The site on this Rhizobiaceae thermonuclease family protein posed a mixed chemical problem. Much of it was loop, where aliphatic side chains and prolines lay among glycines with exposed backbone, and the neighbouring strands carried polar and charged groups. A binder had to cover the greasy parts without burying polar atoms that lacked a partner. All the structures and binding outcomes described here were computed, and none was measured.

The target sequence: MPVPSVDRQATTAAIDRDAVRPPAPIPAAVQITMCGSGARINCVVDGDTIWLGGQNIRIADIDTPEIFSPQCAAERERGERAARRLQQLVNAGPIELRRGLRDEDRYGRKLRTLHRGGRSLGDILVAEGLARKWDGARRGWCA

The starting binder, a 113-residue nanobody: QVQLVESGGGLVQPGRSLRLSCAASGYTISRDLVAWYRQAPGKQRELVASIFSVDNTYYADSVKGRFTISRDNGKNTVYLQMNSLKPEDTAVYYCNVNKLRYWGQGTQVTVSS

Folding the sequences together gives this model.
Amino acid sequence: MPVPSVDRQATTAAIDRDAVRPPAPIPAAVQITMCGSGARINCVVDGDTIWLGGQNIRIADIDTPEIFSPQCAAERERGERAARRLQQLVNAGPIELRRGLRDEDRYGRKLRTLHRGGRSLGDILVAEGLARKWDGARRGWCA
Amino acid sequence: QVQLVESGGGLVQPGRSLRLSCAASGYTISRDLVAWYRQAPGKQRELVASIFSVDNTYYADSVKGRFTISRDNGKNTVYLQMNSLKPEDTAVYYCNVNKLRYWGQGTQVTVSS
Repeated sequence: MPVPSVDRQATTAAIDRDAVRPPAPIPAAVQITMCGSGARINCVVDGDTIWLGGQNIRIADIDTPEIFSPQCAAERERGERAARRLQQLVNAGPIELRRGLRDEDRYGRKLRTLHRGGRSLGDILVAEGLARKWDGARRGWCA
Repeated sequence: QVQLVESGGGLVQPGRSLRLSCAASGYTISRDLVAWYRQAPGKQRELVASIFSVDNTYYADSVKGRFTISRDNGKNTVYLQMNSLKPEDTAVYYCNVNKLRYWGQGTQVTVSS
């Protein structure tokens, strides 16, 4: 029969904080911002480029209009909408990063697709007219 | 069903070392982005280090040269080796897998004389 009063079972004075403490609360979700002038940690650059965990990620299944070197005002405006929409999609909940055949592009960016519940976030941007599926060639956004 | 369990925290004197572990179950973390964040009382959670692979790591400036992130895919575990600990490293440390999807419950690190 077990001893009713075993010091190892009852002591709070011997607490190893990692051995017996209750689980810490799960932290609030990290919110993704638009990238500014500071260090890029968790932020959106444009509709197909994001920084997560301090790492630069190119969203490999899409191309979006340029914000910083657009060929026309319509391109910049749609690119800005795509970037804000990507921010909203990433902030709406957990995402999964998936790798294709290549790990990095020639610039050292990680090539990943972003998914939630089995659906590509890139496909959502395409369905909303804010991106095109990437087929190996960049296409224009100006009439 | 997916669980991340952090361990290895504790109370240590400045200049000492700790090794934190983040063990995953219900999900294989090979090739995933895994990150360590920390949160001190009254402060926002901040990124400490992240890893895709042995060749793709990131460190916050405040820990660069003192902390090393690594992974052991055979044990489905990511480690944070923390050397030369300072009082400002005091925080609860959390691992995060697949950015924003899975978080551990945290392990306390306290650095004080």

Residues were numbered sequentially along each chain, without an antibody numbering scheme. Each round edited the incumbent, the best binder up to that point.

Round 1 tried S50Y+Y58T in CDR2. The binder's Ser50 lay against target Gly53 and hydrogen-bonded to its backbone and to Gln55, while the binder's Tyr58 rested on target Gly54. The pair was predicted to impair binding severely. No reliable pose emerged, so crowding at position 50 and lost cover at 58 were both only possibilities.

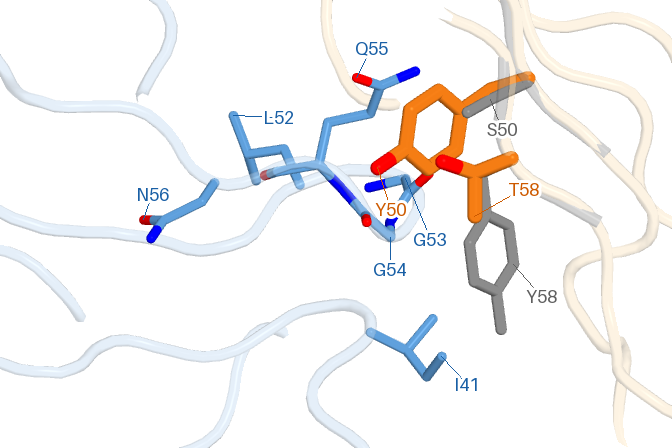
S50Y+Y58T overlaid on the earlier pose near target Gly53, Gly54 and Gln55, with old side chains gray, new ones orange and target residues blue. These views use one predicted model apiece and draw its polar contacts as dashes; a bond that most other predictions lack is treated as absent in the text.

Round 2 combined S50Q+L100F, changing the same serine and a CDR3 leucine that touched target Val30 and Ile32. Predicted binding fell far below the incumbent's, and the complex could not be placed with confidence. Both replacements were larger, and either might have fitted poorly.

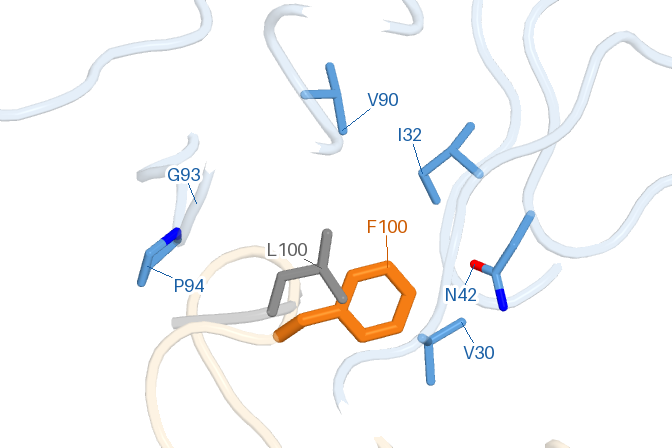
L100F overlaid on the earlier pose beside target Val30, Ile32 and Val90.

In round 3, L33Y+R101I replaced a CDR1 leucine lying against target Leu52 and a CDR3 arginine lying against target Pro94. This too was predicted to impair binding greatly. With no dependable pose, the added ring could not be judged separately from the lost charge.

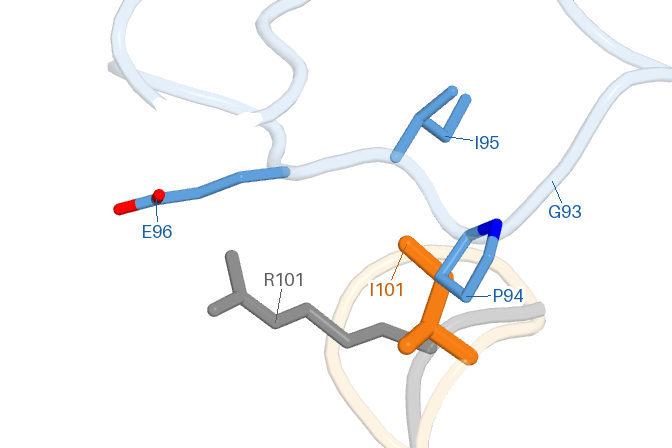
R101I overlaid on the earlier pose near target Gly93, Pro94 and Glu96.

Round 4 made the single edit T57K, at a CDR2 threonine that only grazed target Gln55. It was predicted to impair binding, though less drastically than the preceding edits. The pose was uncertain, and so faint an original contact did not explain the loss.

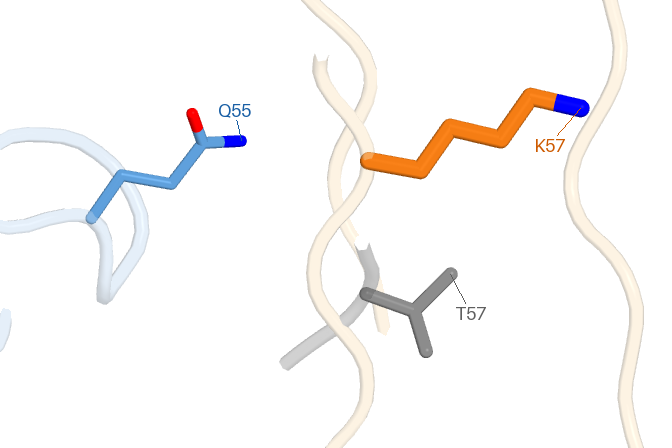
T57K beside target Gln55.

S50G+N98V, in round 5, removed the hydrogen-bonding side chain of the binder's Ser50 and changed a CDR3 asparagine that brushed target Ile95 and Glu96. A large loss of binding was predicted, without a trustworthy pose. Glycine could not have supplied the serine's hydroxyl bonds, but the valine might also have contributed.

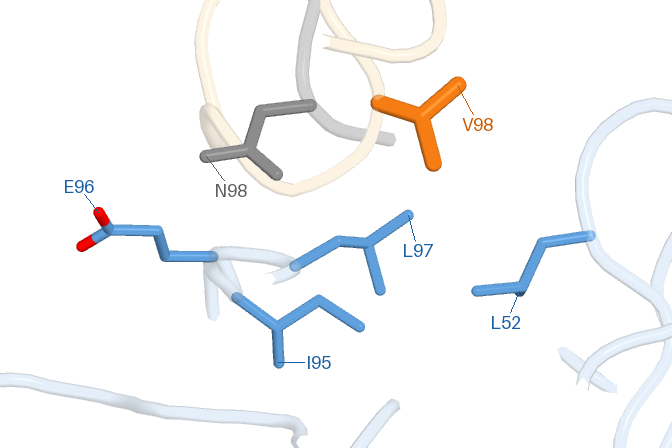
N98V overlaid on the earlier pose near target Leu52, Ile95 and Glu96.

Round 6 tested S50Y alone, at the serine bonded to target Gly53 and Gln55. By itself the edit was predicted to impair binding heavily, and no credible pose was found. A small hydroxyl side chain sitting directly on the target's backbone probably left no room for a ring, whose own hydroxyl would have reached too far to make the same bonds.

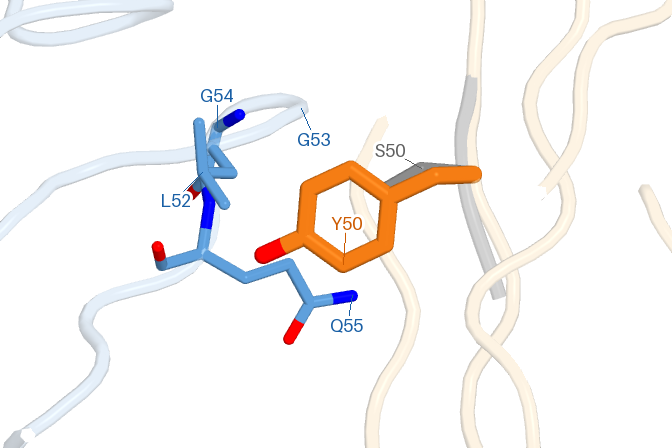
S50Y overlaid on the earlier pose against target Leu52, Gly53, Gly54 and Gln55.

Round 7 isolated Y58T, at the tyrosine covering target Gly54. The predicted impairment was again large and the pose unresolved. Glycine exposes a flat stretch of backbone that suits an aromatic face, and a short, branched threonine probably could not cover it. Each half of round 1 had thus been damaging on its own in the model.

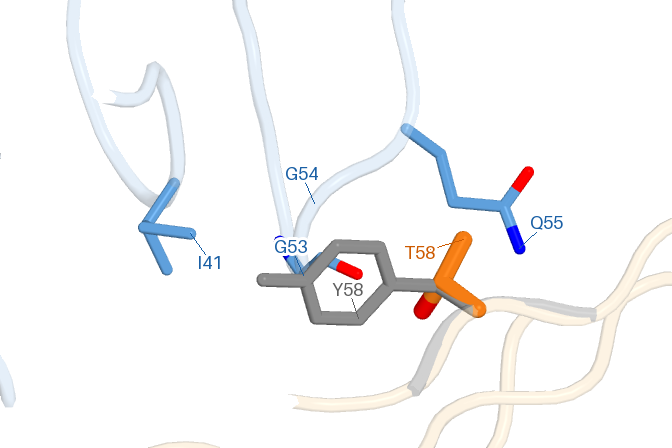
Y58T overlaid on the earlier pose near target Ile41, Gly53 and Gly54.

Round 8 brought N98A+L100V to CDR3, where the asparagine skimmed target Ile95 and Glu96 and the leucine met target Val30 and Ile32. Together they were predicted to impair binding sharply. No firm pose was available, although shrinking both side chains might have left this hydrophobic area poorly filled.

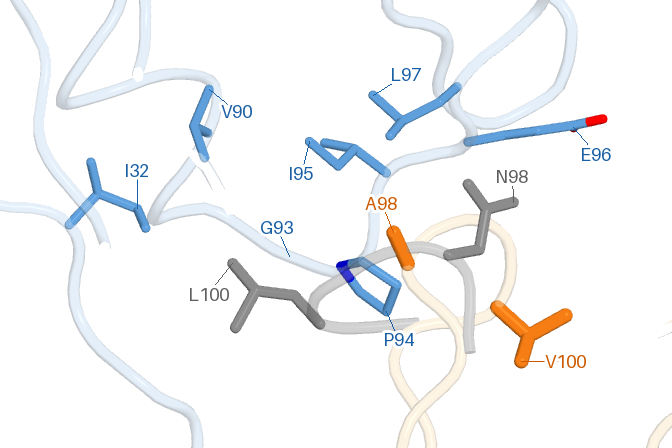
N98A+L100V overlaid on the earlier pose near target Ile32, Val90, Ile95 and Glu96.

Round 9 paired S50T+R101M, altering the serine on target Gly53 and the arginine on target Pro94. The model predicted a steep decline in binding and settled on no convincing pose. Threonine kept a hydroxyl, so its extra methyl might have been unwelcome, but the methionine could equally have been responsible.

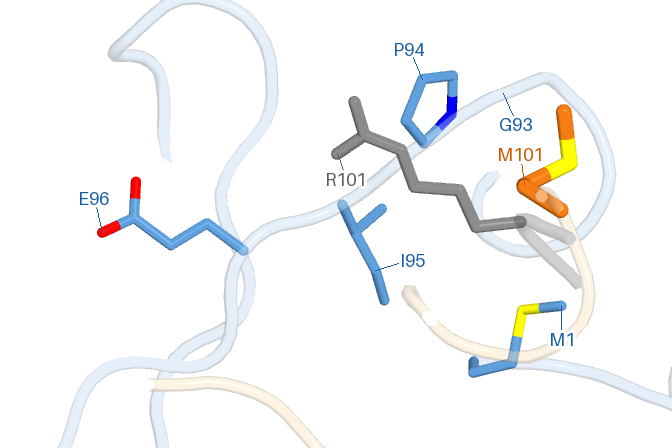
R101M near target Gly93, Pro94, Ile95 and Glu96.

In round 10, S50R+Y58E put charges in place of the serine and tyrosine that faced target Gly53, Gly54 and Gln55. This was predicted to impair binding severely, with no reliable pose. That uncharged turn offered no obvious counter-charge, and the pair also repeated the added bulk and lost ring of earlier rounds. The starting design remained the incumbent.

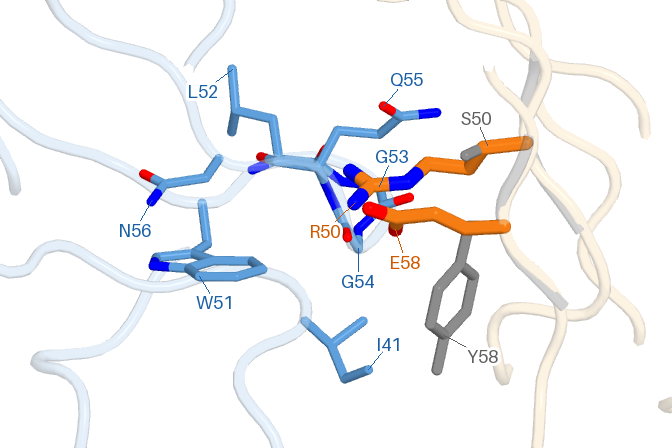
S50R+Y58E overlaid on the earlier pose around target Ile41, Gly53, Gly54 and Gln55.

Round 11 tried N56S in CDR2. The binder's Asn56 hydrogen-bonded through its backbone to target Gln55 and leaned on target Lys110. The edit was predicted to improve binding and entered the incumbent. Ser56 kept the backbone bond and now hydrogen-bonded to Lys110, suggesting that the shorter side chain placed an oxygen where the lysine could use it.

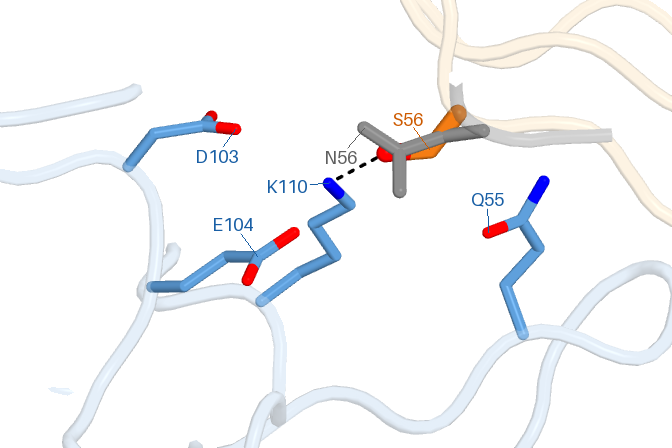
N56S among target Gln55, Asp103, Glu104 and Lys110.

Round 12 introduced D32R+L100R. The CDR1 aspartate hardly reached target Leu97, and the CDR3 leucine rested on target Val30. Binding was predicted to be greatly impaired, and the pose was undetermined. Added positive charge might have suited neither the aliphatic patch nor the target's nearby arginines, but the two edits were not separated.

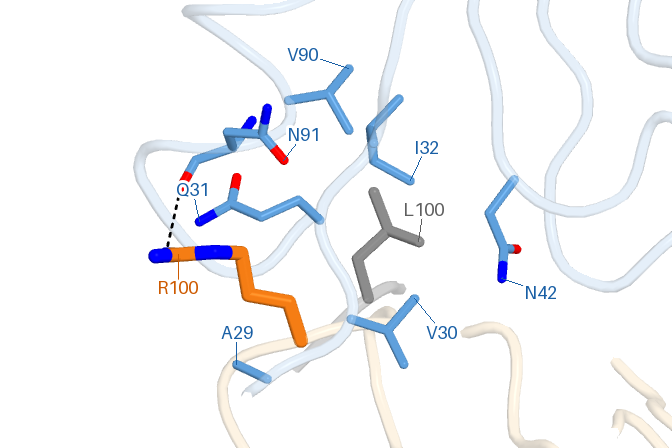
L100R near target Val30, Gln31, Ile32 and Val90.

Round 13 combined V54S+N98W. The binder's Val54 lay against target Asp103, while its Asn98 had no persistent target contact in this incumbent. The pair was predicted to improve binding and was carried forward.

Ser54 hydrogen-bonded to Asp103, and the binder's Trp98 nestled among target Val30, Gln31, Ile32, Asn42, Leu52, Val90 and Ile95. As the pose shifted, the binder's Trp98 and Lys99 formed backbone-to-backbone bonds with Ile95, and its Arg101 did so with Val30. Lys99 also gained a salt bridge to target Glu96, while some packing elsewhere was lost, including that of the binder's Arg45 on target Pro27. The broad indole plausibly filled a mostly hydrophobic pocket that smaller residues could not, though its share of the gain was not isolated from the serine's.

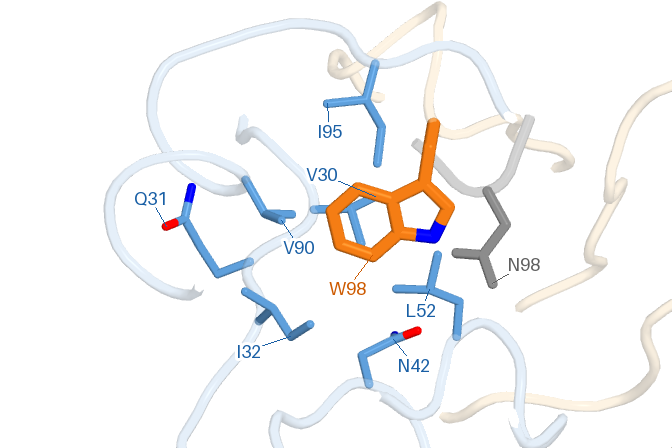
N98W amid target Val30, Ile32, Leu52, Val90 and Ile95, with the old binder overlaid on the new pose.

Round 14 made S53N+R101Q. The binder's Ser53 just reached target Arg112, whereas its Arg101 bonded to the backbone of target Val30 and Asn91 and lay along Asn91, Gly93 and Pro94. The edits were predicted to impair binding and were dropped. Asn53 gained a hydrogen bond to Arg112, but Gln101 made only a bond to the target's Val90 backbone and a contact with Gly93. The pose moved, and backbone bonds from the binder's Trp98 to target Ile95 and from its Trp103 to target Ala28 disappeared. These losses probably outweighed the new bonds.

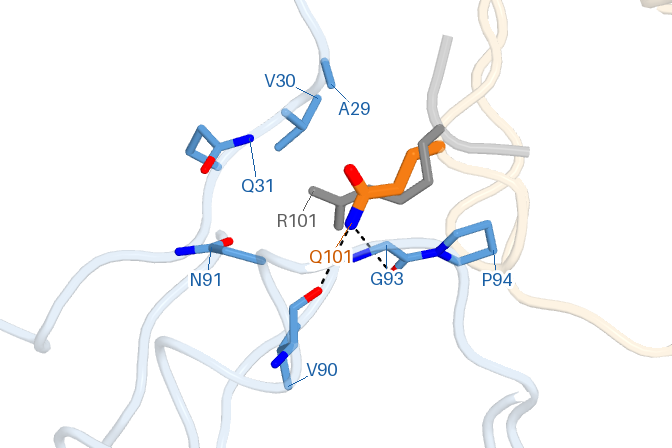
R101Q near target Val30, Val90, Asn91, Gly93 and Pro94.

Round 15 tried S53N+L100P, at the serine grazing target Arg112 and a leucine that by then had no lasting target contact. Here too the prediction was impaired binding, and the incumbent stood. Asn53 again bonded to Arg112 and Pro100 brushed target Pro94, but the binder's Trp98 and Lys99 lost their backbone bonds to target Ile95. Proline might have distorted CDR3, although the asparagine, common to both rounds, could not be cleared.

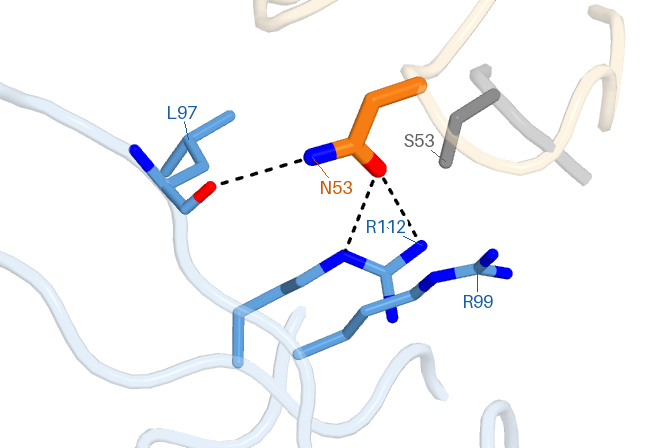
S53N beside target Leu97, Arg99 and Arg112.

Round 16 applied D32Y+S54Q, replacing the aspartate that skimmed target Leu97 and the serine bonded to target Asp103. The combination was predicted to improve binding and became the incumbent. Tyr32 spread over target Pro94, Ile95 and Glu96, while Gln54 made no consistent contact. In the shifted pose, the binder's Arg31 packed against Glu96 and paired backbones with Leu97, despite approaching the like charge of target Arg98. Among the losses were the binder's Leu33 contact with target Leu52 and its Tyr37 bond to target Asn42. The new aromatic cover was the likelier source of the gain, but neither edit was tested alone.

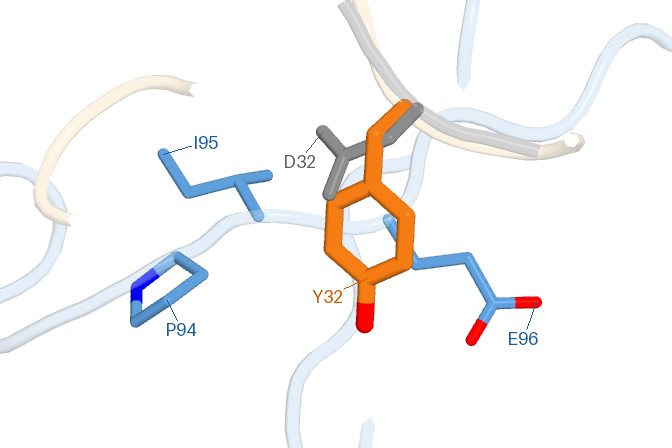
D32Y against target Pro94, Ile95 and Glu96, with the old binder overlaid on the new pose.

That design was the best overall, carrying D32Y+V54Q+N56S+N98W relative to the start. Its predicted binding was far better, and its interface was modelled with confidence.

The final sequence: QVQLVESGGGLVQPGRSLRLSCAASGYTISRYLVAWYRQAPGKQRELVASIFSQDSTYYADSVKGRFTISRDNGKNTVYLQMNSLKPEDTAVYYCNVWKLRYWGQGTQVTVSS

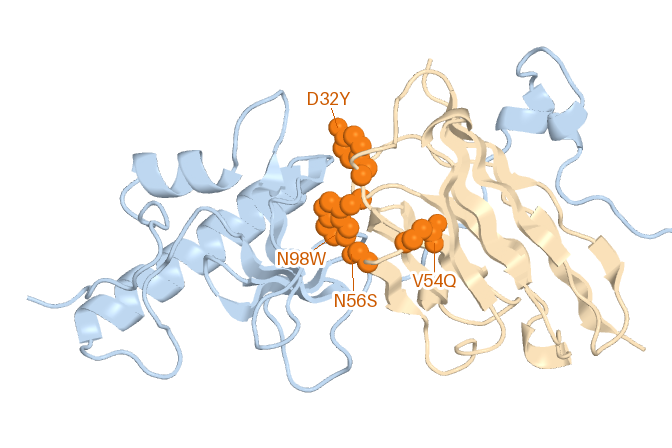
The final complex, with the target pale blue, the binder pale orange and side chains that differ from the start as orange spheres.

Taken together, the predictions favored small polar side chains and an aromatic cover at the target's Gly53 to Gln55 turn: serine at binder position 50, tyrosine at 58, and serine at 56 beside target Lys110. They also favored designs with tryptophan at 98, in the pocket lined by target Val30, Ile32, Leu52, Val90 and Ile95, and tyrosine at 32, over target Pro94 to Glu96, although both arrived with partner edits. In the final model the binder's Arg31 formed a salt bridge with target Glu96, its Lys99 bonded to target Val30 and Gln31, and its Leu33 and Phe52 covered target Leu97. Framework residues Arg45, Leu47 and Trp103 added packing at target Pro23, Ile26 and Ile41.

The clearest things to avoid were a ring at binder position 50, threonine in place of the ring at 58, and lysine at 57. No variant that replaced Ser50, Leu100 or Arg101 was favored, though most of that evidence came from paired edits. Nor was an extra hydrogen bond to target Arg112 enough when CDR3 lost backbone pairing in the same design.